Side-chain replacements in a helical minibinder against an Aha1-like bacterial protein

The binder covered a surface formed by several strands and their neighbouring loops on an Activator of Hsp90 ATPase homologue 1/2-like C-terminal domain-containing protein from Bacteroidota. All structures and changes in binding described here were predicted by a computational model, and none was observed experimentally.

Target sequence, possibly a single domain of the protein: MKAQVVIQIVYPQPVEQVWKAITDKEAMKIWYFDIPDFQAETGRSFDFYEPGGKNEYHHFALVQQVIPYKKLKHSWANPSHSKGISVLTWELEQLDAGTQVTLTHEGLENLADGGDAFLPENYEKGWNEILHKSLKSYLNNI

Starting sequence of the 65-residue binder: SSTEREALDEAMAIVVFMIYRLEERGDPRDEDVKRALRALFKILLALDEEIEEEEERERERERRQ

Folding the sequences together gives this model.
């Protein structure tokens, strides 16, 4: 059964500012995760540990597509818990009122062997908090 | 097709996890293999694009019926 999360939000900042926030590792350290070797370049890999506790959730990703100011697409895997991969896509659109961000996390059925932490509803809750609180606050304070 | 989709998804997962395991080991002798795997992954991404375009065409035909 296919499973995905799609979240769409508009930020008042221009697309260049939002793009920098989601592709600059120093910015991400503030609102997102600490990913010290992140580079938005197709074929690059990156990894990080989700904060809170013993670093039990290791995330590994391979960058699939980069269109500057428009799209960042990468795989999403949790190698210590699941044998599958999913895909996370950030899409940005410049509007008169600001920047529309569409975050799509697809292939979540492939992570089901990792247990309840990887249920689509848990990802939806987490992504909503990240986009509506963490990234929104970051963008409003720069 | 669903068979093509399943085969592609499996191949992409295999490549991602092979790169992961090689990077976890951190052996500099693996750099040529990792480079080959990244090149293979780019080929798989091109196939993914072709299959996605066919799936969209099928969705368009279904909407018209």
């Amino acid at each position: 059964m296919k499973a995905q999360v799609v979240i769409q939000i508009v930020y008042p900042q221009p697309v260049e500012q939002v793009w920098k926030a989601i592709t600059d590792k120093e910015a991400m350290k503030i609102w997102y995760f600490d990913i010290p070797d992140f580079q938005a370049e197709t074929g690059r890999s990156f990894d990080f540990y989700e904060p809170g506790g013993k670093n039990e959730y290791h995330h590994f990703a391979l960058v699939q597509q980069v269109i500057p100011y428009k799209k960042l697409k990468h795989s999403w895997a949790n190698p210590s818990h699941s044998k599958g991969i999913s895909v996370l896509t950030w899409e940005l659109e410049q509007l008169d009122a600001g920047t529309q961000v569409t975050l799509t996390h697809e292939g979540l059925e492939n992570l089901a062997d990792g247990g309840d932490a990887f249920l689509p509803e848990n990802y939806e809750k987490g992504w909503n908090e990240i986009l509506h609180k963490s990234l929104k606050s970051y963008l409003n304070n720069i | 097709s669903s068979t093509e989709r399943e085969a592609l998804d499996e191949a992409m997962a295999i490549v991602v996890f092979m790169i992961y395991r090689l990077e976890e080991r951190g052996d500099p002798r693996d750099e040529d293999v990792k480079r080959a795997l990244r090149a293979l992954f780019k080929i798989l991404l091109a196939l993914d694009e072709e299959i996605e375009e066919e799936e969209e065409r099928e969705r368009e035909r279904e909407r018209r019926q």

In the starting design, binder helix 1 laid A13, V16, F17, I19, Y20 and E23 against the target, around the strand residues F60 and L62 and the loop running from P79 to I85. Binder helix 2 added R38, near target G43 and S45, along with F41 and L45, near target Q64. Each round made replacements in the current lead, initially this design, and was judged against it.

Round 1 tested A13L/F17E, and the predicted hold of the binder on the target loosened sharply. Binder A13 had rested on target I85, while F17 had lain against A77, P79, K83, G84 and I85. The variant could not be placed reliably, so its new contacts were unknown. A charged side chain seemed a poor match for the largely nonpolar site of F17, but this round could not separate the two replacements.

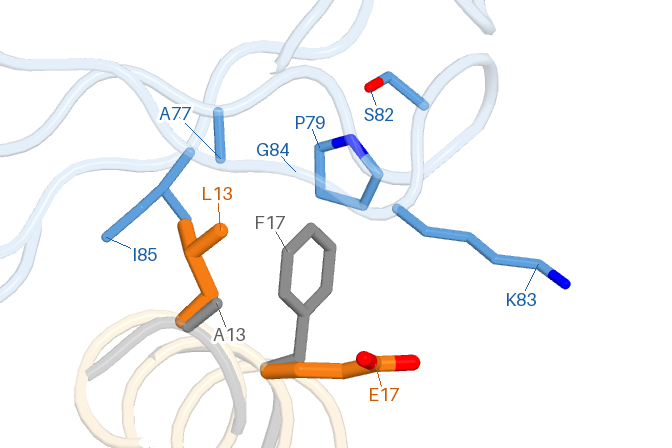
A13L/F17E laid onto the earlier design's pose near target A77, P79, K83, G84 and I85, with old side chains gray, new ones orange and target residues blue. Throughout, dashed lines are the polar contacts of just the one model drawn; the description keeps to bonds found in a majority of the models.

Round 2 tested F17E alone, and modelled binding moved downward. Again no dependable pose emerged. Glutamate lacks the broad face that phenylalanine had presented to the target loop, and its charge is costly to withdraw from water. The nearby target K83 apparently did not compensate.

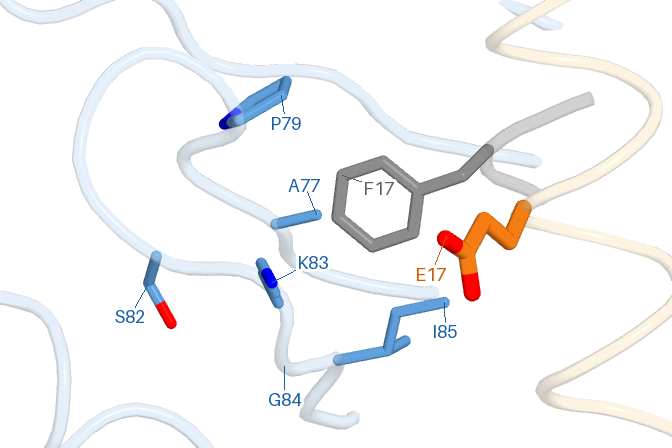
F17E beside target A77, P79, K83, G84 and I85.

In round 3, following F41W, predicted affinity increased greatly. Binder F41 had packed against target L62 and Q64. Tryptophan kept those contacts and added a hydrogen bond to the backbone of target V63, although binder F17 lost touch with target A77. The indole ring offers both a larger surface and an NH donor, a combination that probably suited a strand with an available backbone carbonyl. This variant became the current lead.

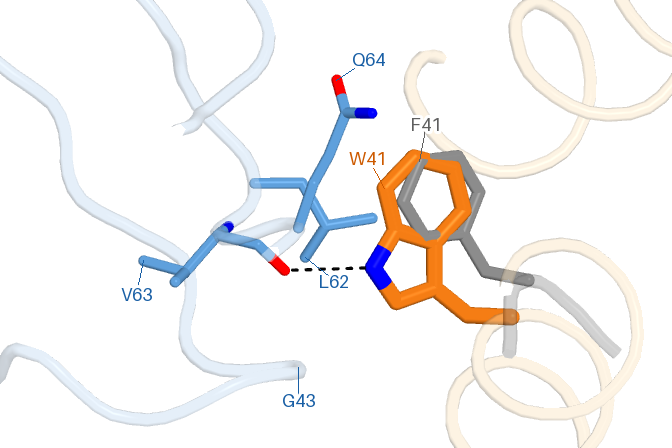
F41W beside target L62, V63 and Q64.

Round 4 introduced E23R/W41Y, with which the computed grip on the target weakened greatly. Binder E23 had hydrogen-bonded to target S45. Arginine bonded to both the side chain and backbone of S45, lay against F60, and formed salt bridges with target D37 and D47, while binder R38 lost its bond to S45. Tyrosine at position 41 still covered target L62 and Q64, but bonded to Q64 in place of the V63 backbone. Giving up the indole was a plausible cause, though neither replacement was tested alone. The new salt bridges did not rescue the pair.

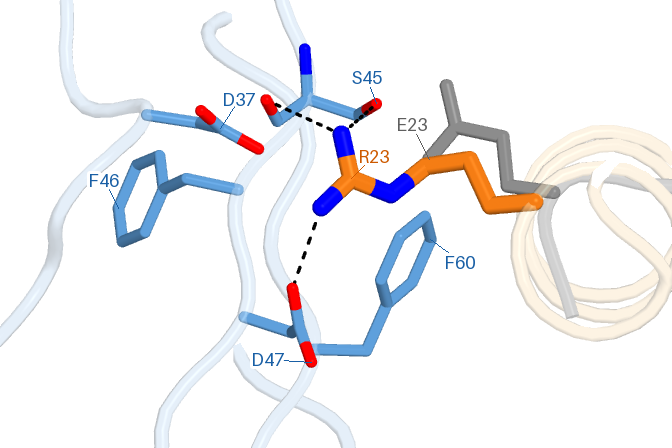
E23R beside target D37, S45, D47 and F60.

Round 5 tested V16F/F17T, and the model put binding far below that of the current lead. Binder V16 had sat among target F60, L62 and I85, with F17 on the adjoining loop, and the variant had no trustworthy pose. Phenylalanine may have crowded the space that valine filled, and threonine may have been too small to cover the loop. Either or both could have been responsible.

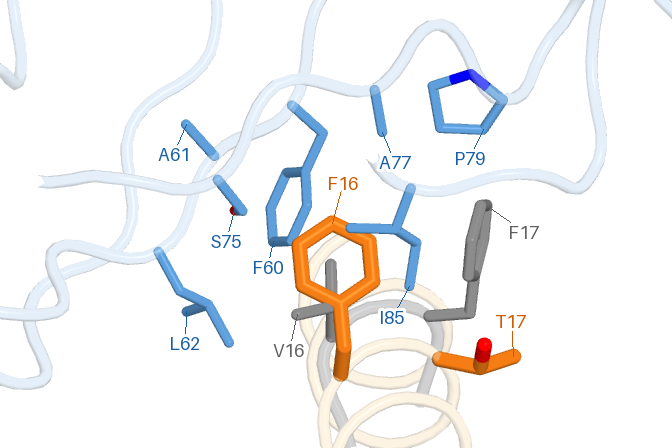
V16F/F17T beside target F60, L62, A77, P79 and I85.

In round 6, L45H decreased the expected affinity. Binder L45 had leaned on target Q64. Histidine contacted Q64 and Q65 and hydrogen-bonded to the Q64 backbone. Elsewhere, binder D48 gained a salt bridge with target K73 and binder E49 a hydrogen bond to Q65, while R38 lost its bond to target S45. The contacts did not readily explain the decline, although exposed polar interactions often gain little over those the same groups make with water.

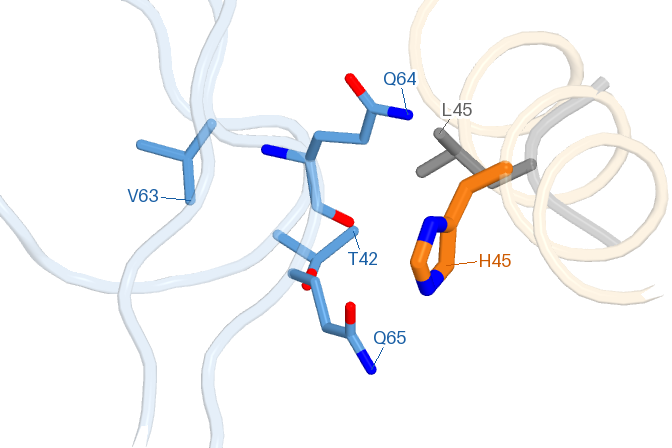
L45H beside target V63, Q64 and Q65.

With Y20F in round 7, the predicted hold was essentially unchanged. Binder Y20 had hydrogen-bonded to target H58 in the starting design, but in the current lead it simply lay against H58, F60 and P79. Phenylalanine did the same, suggesting that the hydroxyl contributed little. Like other variants that only matched the current lead, this one was not carried forward.

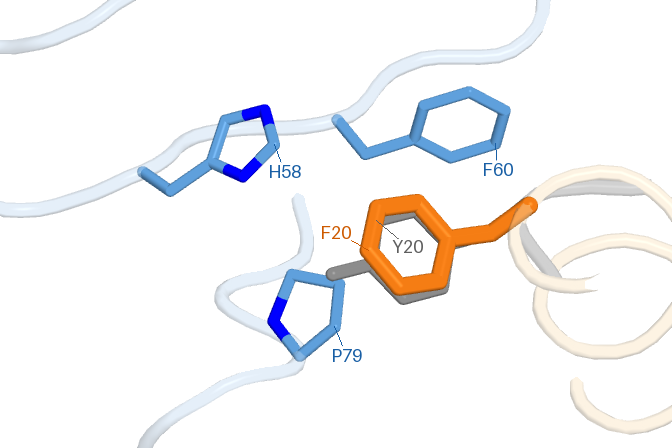
Y20F beside target H58, F60 and P79.

Round 8 tested E24S, after which modelled binding moved neither up nor down to any clear degree. Binder E24 had been close to the similarly charged target D47, whereas serine made no lasting contact. Any repulsion was probably mild, perhaps because water screened it.

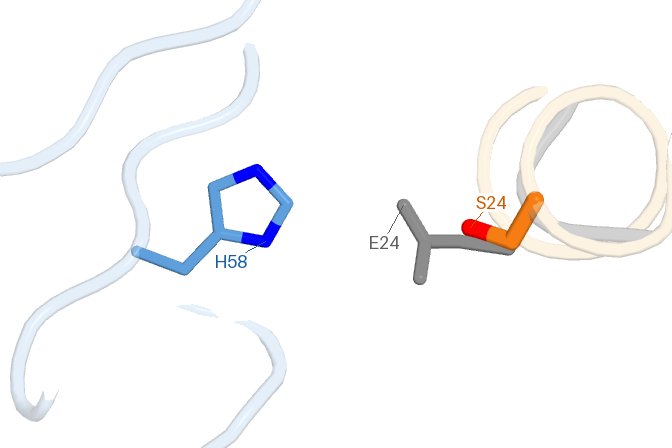
E24S near target H58.

In round 9, following V16K, computed affinity fell steeply. The valine had nestled among target F60, L62 and I85, and with lysine the model could not settle on a bound arrangement. This single replacement pointed to position 16 itself as sensitive, presumably because a long, charged side chain could not be accommodated among those hydrophobic residues.

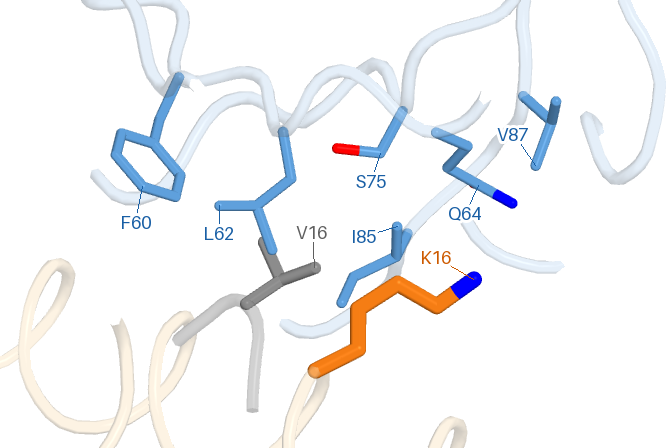
V16K beside target F60, L62, S75 and I85.

Round 10 combined A13L/E24L and left the predicted hold much as it was. Leucine at position 13 kept alanine's contact with target I85 and extended to G84, which binder F17 ceased to touch. Leucine at position 24 removed the charge near target D47 but only grazed H58. Binder R38 also lost its bond to target S45, so that loss did not always accompany a decline. The added hydrophobic bulk seemed to redistribute contacts without improving the fit.

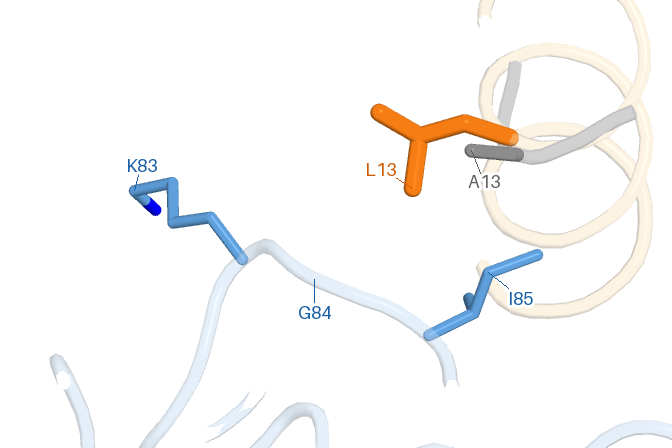
A13L beside target K83, G84 and I85.

After E23I in round 11, modelled binding stayed about level with the current lead. The hydrogen bond from binder E23 to target S45 gave way to nonpolar contact between isoleucine and target F60. Either the bond was worth little or the new packing made up for it.

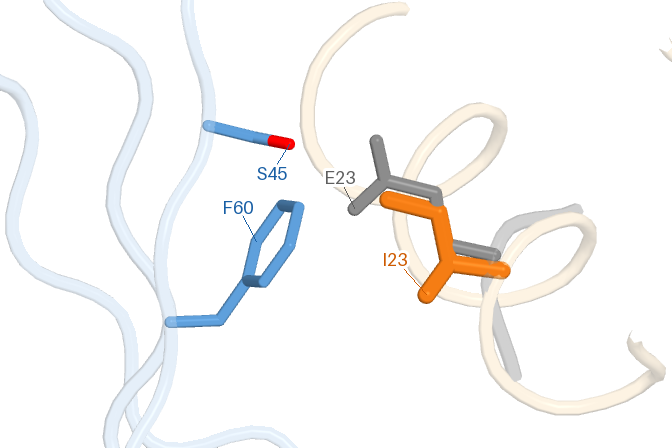
E23I beside target S45 and F60.

In round 12, following E23P, predicted affinity decreased. Proline lost the bond to target S45 and made no persistent contact of its own, although binder F17 regained target A77. Because isoleucine had been tolerated without that bond, the likelier causes were the absence of substitute packing and proline's tendency to disrupt a helix, since it has no backbone NH.

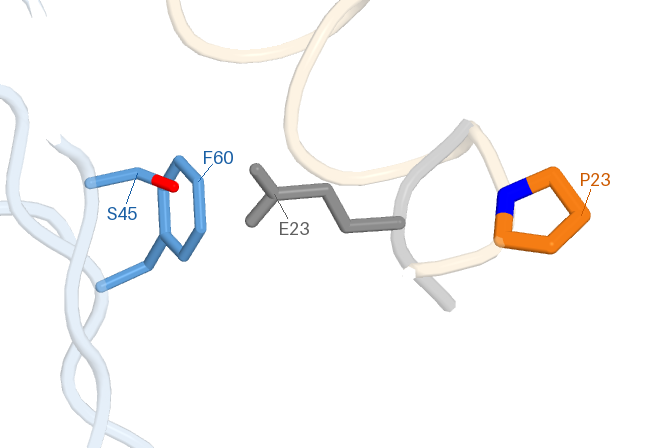
E23P beside target S45 and F60.

With A13R in round 13, the computed hold on the target tightened. Arginine preserved the contact that alanine had made with target I85 and added a hydrogen bond to the backbone of target K83. Its aliphatic stem could rest on the isoleucine while its tip reached the loop. Leucine, which cannot donate such a bond, had brought no gain when paired with E24L, consistent with the polar tip being the useful feature. The variant, now carrying A13R and F41W, became the current lead.

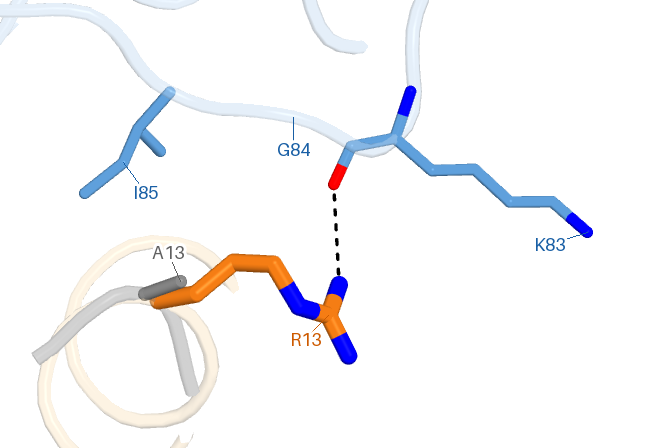
A13R beside target K83, G84 and I85.

Round 14 tested Y20F in this new background, and the model showed no clear shift in binding. Both tyrosine and phenylalanine lay against target H58, F60 and P79, so the hydroxyl again appeared dispensable.

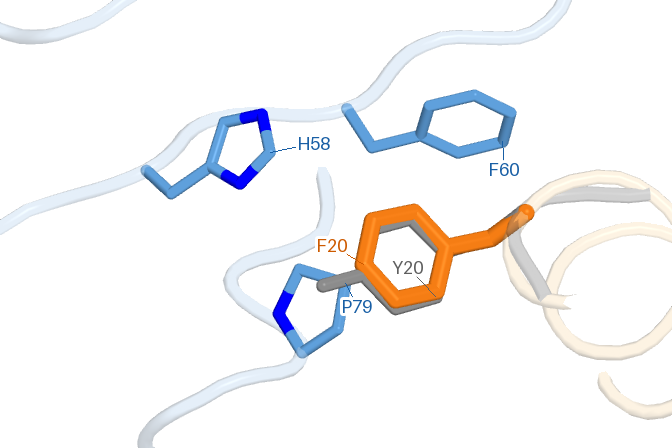
Y20F beside target H58, F60 and P79.

In round 15, following I19V/A36D, expected affinity increased. Valine at binder position 19 touched target F60 and L62, just as isoleucine had. Neither alanine nor aspartate at position 36, on helix 2, made a sustained contact with the target. The contacts therefore left the gain unexplained, and it could not be assigned to either replacement. Both were carried into the current lead.

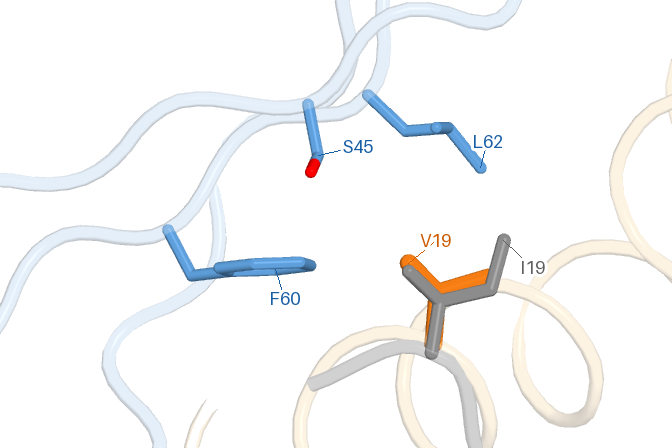
I19V beside target S45, F60 and L62.

With Y20G in round 16, the predicted hold loosened. In the current lead, binder Y20 had covered target F60 and P79, whereas glycine only brushed F60. Set beside the tolerance for phenylalanine, this suggested that the ring mattered, though glycine may also have destabilized the helix.

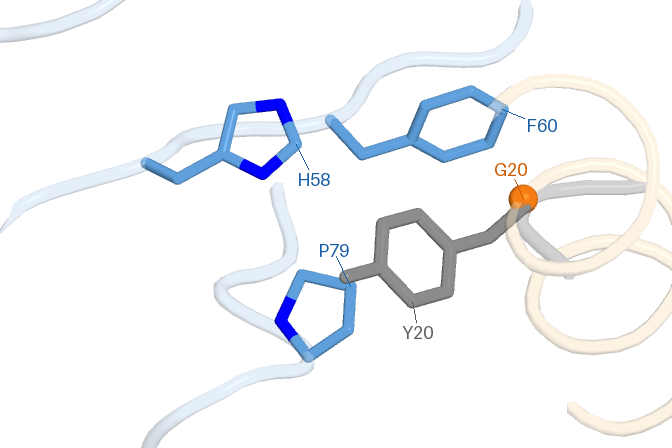
Y20G beside target H58, F60 and P79.

Round 17 tested Y20F/D32E, and modelled binding remained about the same. Phenylalanine kept the contacts with target F60 and P79 and also touched H58. Binder position 32 had no stable contact with the target as either aspartate or glutamate. Both replacements were chemically conservative, and neither was retained.

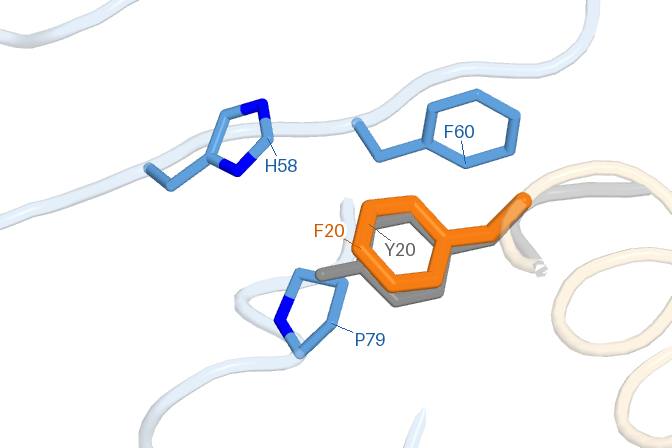
Y20F beside target H58, F60 and P79.

The best design overall was that of round 15, carrying A13R/I19V/A36D/F41W. It had a confidently modelled interface and was predicted to bind far better than the starting design.

Final binder sequence: SSTEREALDEAMRIVVFMVYRLEERGDPRDEDVKRDLRALWKILLALDEEIEEEEERERERERRQ

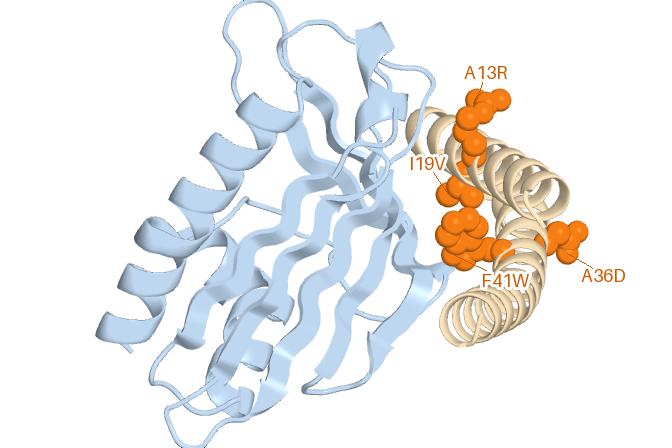
The whole final complex, with the target pale blue, the binder pale orange and the side chains that differ from the start shown as orange spheres.

Taken together, the predictions favored a nonpolar core over target F60, L62, P79 and I85, flanked by side chains able to hydrogen-bond to the target backbone. The core was served by valine at binder position 16, phenylalanine at 17 and an aromatic ring, tyrosine or phenylalanine, at 20. On the flanks, the model preferred tryptophan at 41, reaching target V63, and arginine at 13, reaching target K83. Leucine was favored over histidine at 45, and valine at 19 was supported only together with aspartate at 36. Positions 23 and 24 were more permissive, with glutamate or isoleucine serving at 23 and the acid at 24 dispensable. The predictions argued against lysine at 16, glutamate at 17, glycine at 20 and proline at 23, against the pairs V16F/F17T and E23R/W41Y, and against treating added salt bridges as sufficient evidence of a better design.